# Designing a minibinder against ATP10

The target is ATPase assembly factor ATP10 from Rhizopus microsporus.

Target sequence: MKEHGGKMYYASTQLMKPEKTGYMPDFETQDLSKNRVHTTDRLHDKITLMTFALTQFGLDHTKTFANPFWEKYGNKTKDIQLLEIIVEENVLKQFLLKAFVTRALKGLPKERQDNVLLLYKDISRVRPYLDMTNKHIGYVYLIDENCKVRWTAHGNATQEEIGNMLAMTDYLYQKRQQ

Starting binder sequence: SSRFGNVSRAAQELADLVEQGASDEEIEEFNQEAMRTLSDADFDRFLREVFERNGVEEDDINEAVRYFLRQKQ

The predicted pose of the binder on its target:
Amino acid sequence: MKEHGGKMYYASTQLMKPEKTGYMPDFETQDLSKNRVHTTDRLHDKITLMTFALTQFGLDHTKTFANPFWEKYGNKTKDIQLLEIIVEENVLKQFLLKAFVTRALKGLPKERQDNVLLLYKDISRVRPYLDMTNKHIGYVYLIDENCKVRWTAHGNATQEEIGNMLAMTDYLYQKRQQ
Amino acid sequence: SSRFGNVSRAAQELADLVEQGASDEEIEEFNQEAMRTLSDADFDRFLREVFERNGVEEDDINEAVRYFLRQKQ
């Protein structure tokens, strides 16, 4: 008995070439301490796994990629980072969001909590650009040092997808040159 | 229309809808009706109880109440 786990198709086994892919757009967000954060300022010169969840179900999905990523690179590898974006478009729910996220992330290292970003905007106009076709599932994006999206996945991670994500991250990190 | 005769019960109903994952439209409609129906003082109390039941910290509650009271005007 298996729900689809939000999986519409399996992620690519190859990185997208930088000349064939676009930039991750900037989002104006807040961290859990209410500091304003422009995401491109965080992305520049780093290898990033960036996750997007618009629902609790989506957050459950993105954790399946984010947790093993954090386990390997967390506070151990300079210039590799995890950014977890939680989107809430409903104004009343926006005021509830911090309490929900704080409870969901309680017990995680402070450094990881500091990279959870709350996006209080309707992103429906940007979702097609990111191929974010189902707002009820979670999406993840592997982003190179030039803010280019090099790999995407969604839904619950498979073990193969996790292994590929980590190998691709290592490759990008080693190749990071100006 | 007697939904808002007891402010604490109304707040419980909305807090339960949020916890149960009701649609954005349903939650927004409930809150809009509360704004139209309740006095400013009762709406203040209503919102504080909704947010308190959902574990929101007081500074965030104050900000939210200010936002929605402004919208009510």

All structures and outcomes here are computed predictions, and real binding may differ.

## A to P at position 64

How does a mutant with A to P at position 64 bind compared with the current lead, which for now is the starting design? It is predicted to bind far more weakly.

A64 sits in the binder's fourth helix and rests against the target's F95. With proline there, the model cannot place the binder reliably. Proline lacks the backbone NH that helical hydrogen bonding needs, so it probably distorts this helix where it meets the target.

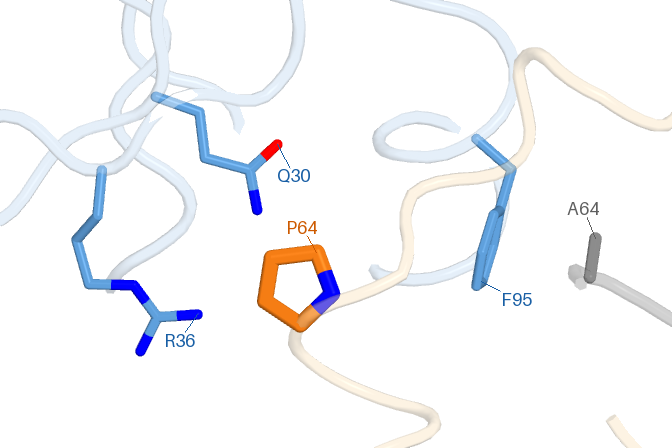
A to P at position 64, overlaid on the earlier design's pose near target Q30, R36 and F95, with the old side chain gray, the new one orange and target residues blue. Dashes in these pictures mark polar contacts in a single prediction; the text follows the consensus of the predictions, so the two can differ.

## Q to K at position 71

If you tried Q to K at position 71, what would you anticipate? Essentially no change in predicted binding.

This position lies near the end of the fourth helix, and neither side chain keeps up a contact with the target. The added positive charge seems to have no partner.

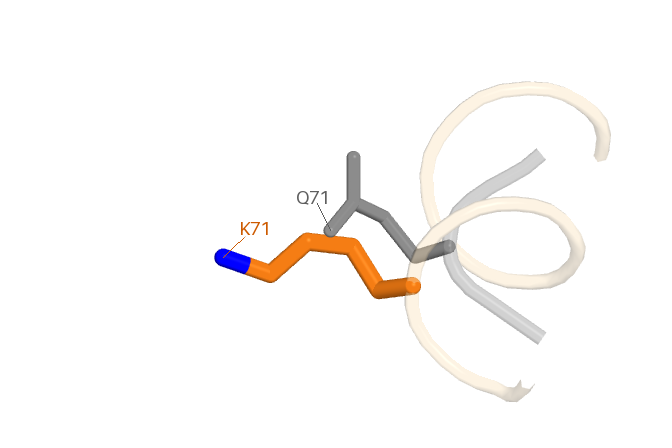
Q to K at position 71, with no target residue near enough to draw.

## A to D at position 64

What is the net effect of A to D at position 64? A large loss in predicted binding.

Alanine's methyl group suits the ring of target F95, whereas the aspartate mutant has no dependable bound arrangement. A charge held close to the backbone is probably costly against this nonpolar surface, and aspartate is also a poor helix former.

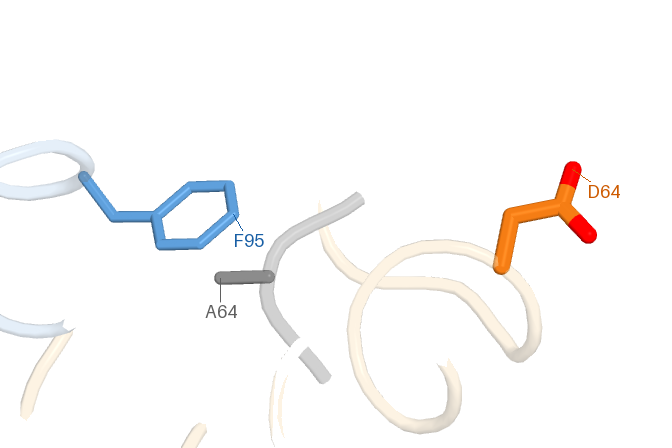
A to D at position 64, overlaid on the earlier design's pose beside target F95.

## I to M at position 27

How does the mutant with I to M at position 27 compare with the current lead? It is expected to bind about as well.

I27, in the binder's second helix, lies against target K93, and methionine does the same. Lysine has a long hydrocarbon stem, which either nonpolar side chain can apparently cover. The lead keeps isoleucine.

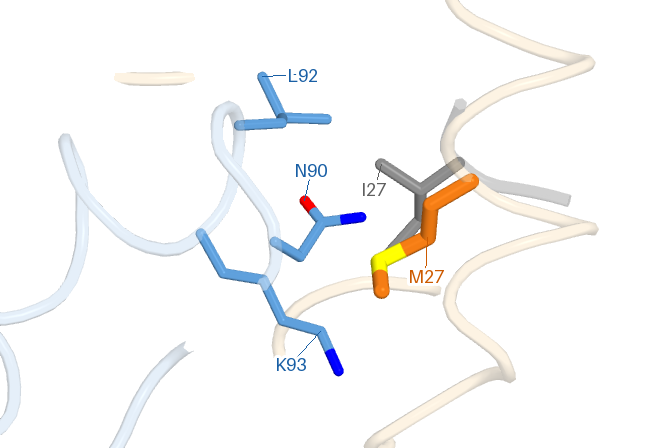
I to M at position 27, with target N90, L92 and K93.

## A to V at position 64

Suppose you tried A to V at position 64: what would happen to binding? The prediction hardly moves.

Valine touches target F95 as alanine does. Elsewhere, binder D60 gains a salt bridge to target K98, while binder Y67 and F68 lose contact with F95. The gain and losses may roughly cancel, and alanine stays.

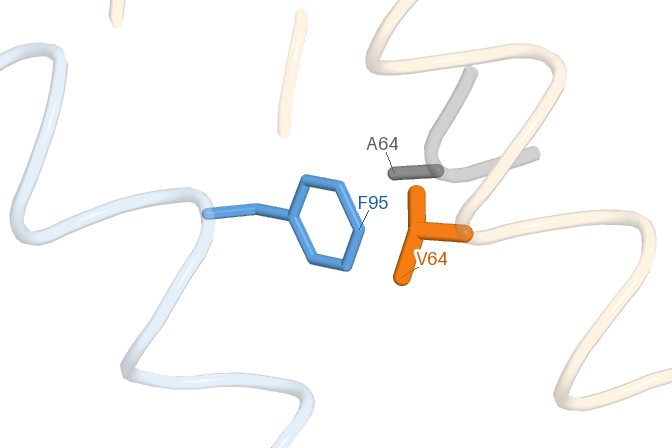
A to V at position 64, beside target F95.

## F to H at position 51

What does F to H at position 51 do to binding overall? It brings a net loss in the prediction.

From the binder's third helix, F51 nestles against target L92, F95 and L96. The histidine mutant yields no trustworthy placement on the target. Its smaller ring is polar in itself, and is probably a poor substitute for a six-membered carbon ring on this hydrophobic patch.

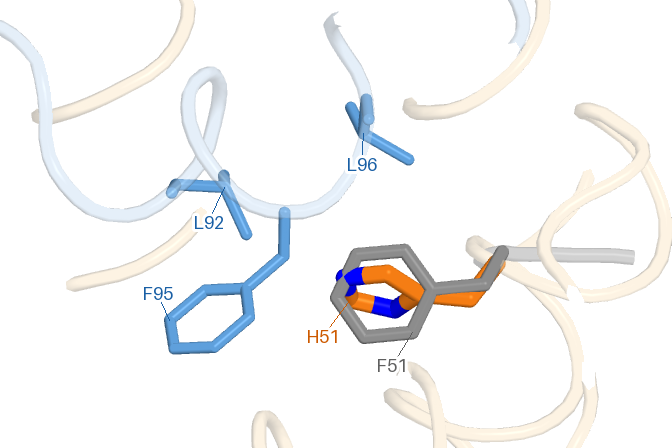
F to H at position 51, with target L92, F95 and L96.

## E to A at position 29

How does the mutant with E to A at position 29 bind relative to the current lead? It is predicted to bind more tightly, and it becomes the lead.

Neither residue at this second-helix position makes lasting contact with the target, so contacts do not explain the gain. Alanine favors helices, and removing a charge from this acidic stretch might ease repulsion within the binder, but both ideas are conjecture.

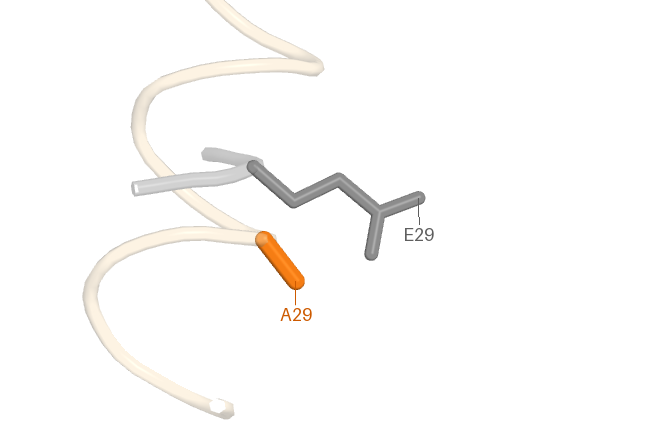
E to A at position 29, with no target residue close enough to show.

## E to A at position 63

What would you expect from E to A at position 63? A decline in predicted binding.

E63, in the fourth helix, leans on target F95, which alanine only grazes. Binder V18 also loses its contact with target F100. Glutamate has methylene groups as well as a charge, and that reach may be what alanine lacks.

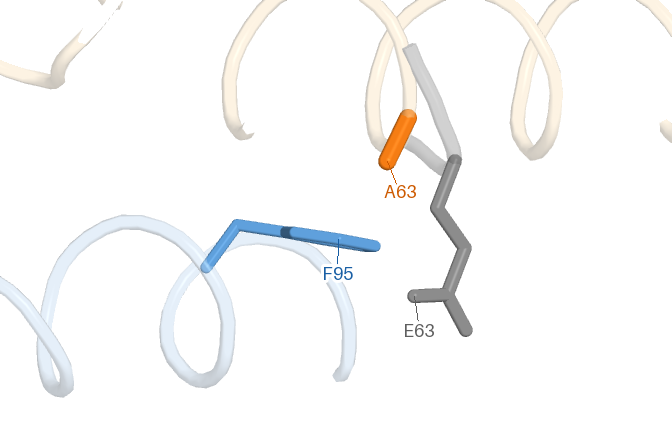
E to A at position 63, beside target F95.

## F to E at position 68

What is the net result of F to E at position 68? A steep loss in computed binding.

F68 extends from the fourth helix to target V91, L92 and F95. With glutamate, the model finds no convincing way to seat the binder. The change removes a broad nonpolar ring and puts a charge among hydrophobic residues, and both probably cost something.

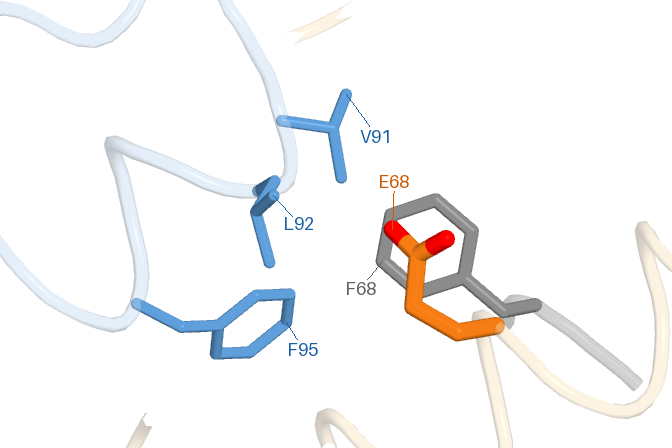
F to E at position 68, with target V91, L92 and F95.

## F to Y at position 51

How does the mutant with F to Y at position 51 compare with the current lead? It is modelled to bind more tightly, and takes over as the lead, carrying A29 with it.

In the preceding lead, F51 contacts target F95 and L96. Tyrosine keeps both and adds a hydrogen bond to the backbone of target L92. Unlike histidine, it preserves the six-membered ring and puts its polar group at the tip. The new bond is a plausible source of the gain.

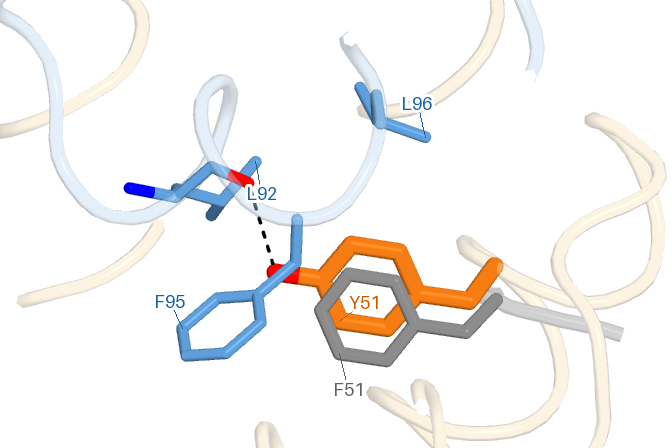
F to Y at position 51, with target L92, F95 and L96.

## E to Q at position 63

If you made the change E to Q at position 63, what would follow? Predicted binding stays about level.

In the current lead, E63 only brushes target F95, and glutamine lightly touches target K34 and F95. Since the similarly sized glutamine is tolerated and alanine is not, length may matter more here than charge. The lead retains glutamate.

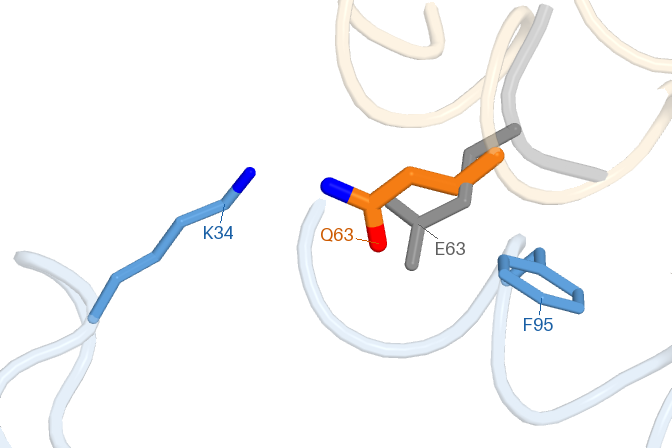
E to Q at position 63, with target K34 and F95.

## A to L at position 64

On balance, what does A to L at position 64 do? It causes a large loss in predicted binding.

Leucine reaches target V91 as well as F95, and the surrounding contacts shift. Binder E19 meets target F100, and binder D24 hydrogen-bonds to target N90. Binder V56 moves from target L96 to F95, while binder Y67 and F68 lose F95.

Leucine's bulk may crowd these aromatic neighbors. Yet valine costs the same aromatic contacts with little effect, so the contacts do not fully explain the drop.

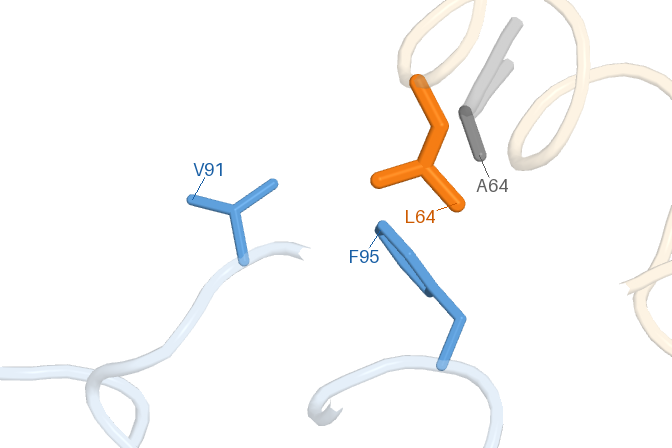
A to L at position 64, with target V91 and F95.

## V to F at position 50

How does the mutant with V to F at position 50 bind compared with the current lead? It is predicted to bind more tightly, and becomes the lead, with A29 and Y51 retained.

V50, in the third helix, has no persistent contact with the target. Phenylalanine reaches target L92 and L96. The longer side chain probably helps by covering more of the hydrophobic patch beside binder Y51.

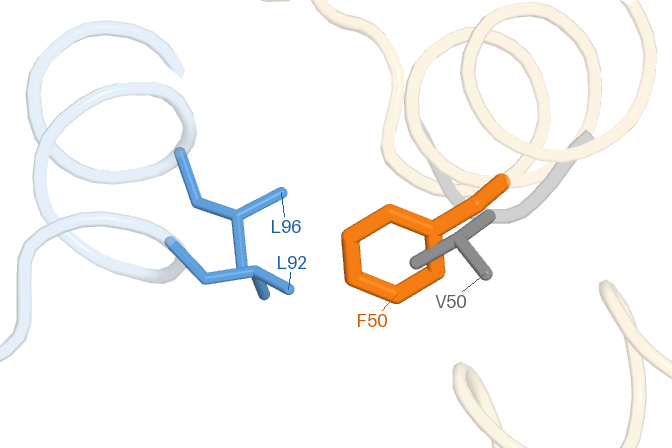
V to F at position 50, with target L92 and L96.

## A to Q at position 64

What outcome would you anticipate from A to Q at position 64? Essentially no change in computed binding.

Glutamine keeps alanine's contact with target F95 and hydrogen-bonds to target Q94 and the backbone of V91. Binder D24 gains a hydrogen bond to target N90, and binder V56 and D60 reach F95. Against that, binder Y51 loses F95, and binder V18 and N54 lose target F100.

So size alone cannot be the rule at position 64. Glutamine is flexible and uncharged, and its new bonds may offset the disturbed packing. Alanine remains in the lead.

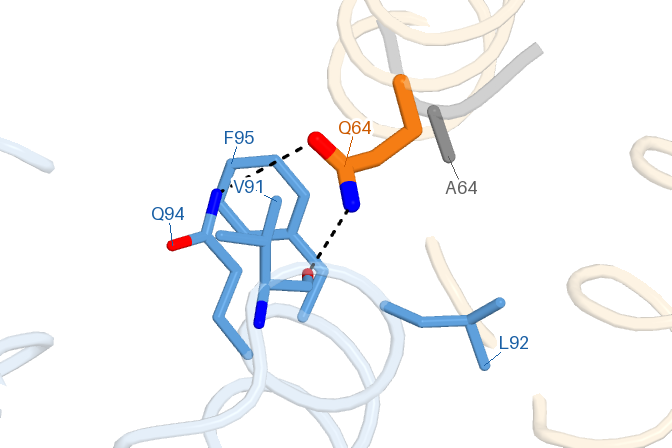
A to Q at position 64, with target V91, L92, Q94 and F95.

## F to L at position 68

What is the net effect of F to L at position 68? A loss in predicted binding.

Where F68 contacts target V91, L92 and F95, leucine merely skims V91. Binder L14 and E63 gain contacts with target L92 and F95 respectively, and binder V18 loses target F100. Leucine fares less badly than glutamate, which suggests that nonpolar character helps but the ring's breadth matters too.

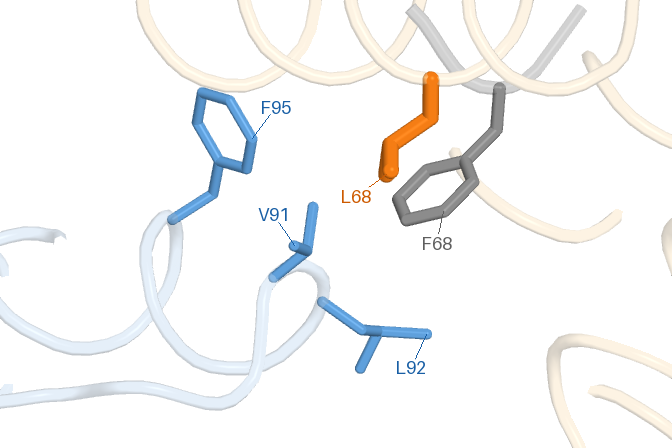
F to L at position 68, with target V91, L92 and F95.

## The final design and what ATP10 asks of a binder

The best design combines E to A at position 29, V to F at position 50 and F to Y at position 51. It is predicted to bind far better than the starting design, with a confidently modelled interface.

Final binder sequence: SSRFGNVSRAAQELADLVEQGASDEEIEAFNQEAMRTLSDADFDRFLREFYERNGVEEDDINEAVRYFLRQKQ

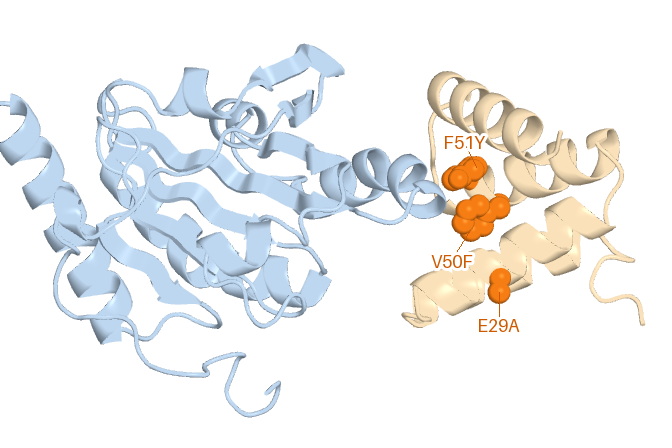
The final complex, with the target pale blue, the binder pale orange and the side chains that differ from the start as orange spheres.

The predictions favor aromatic coverage of the target's helical hydrophobic patch at V91, L92, F95 and L96. Binder F50, Y51 and F68 supply this, with Y51 also bonding to the target's backbone, and the untested Y67 joins them. Around that core, binder V18 and N54 contact target F100, while binder D24 forms a salt bridge to target K93, and binder D60 and E63 to target K34.

Position 63 appears to need a side chain with some reach, charged or not. Position 64 is well served by alanine, and tolerates valine or glutamine without gain. Position 27 accepts isoleucine or methionine, and away from the interface, alanine is favored over glutamate at 29.

The predictions argue against proline, aspartate or leucine at binder position 64, histidine at 51, alanine at 63, and exchanging the ring at 68 for glutamate or leucine.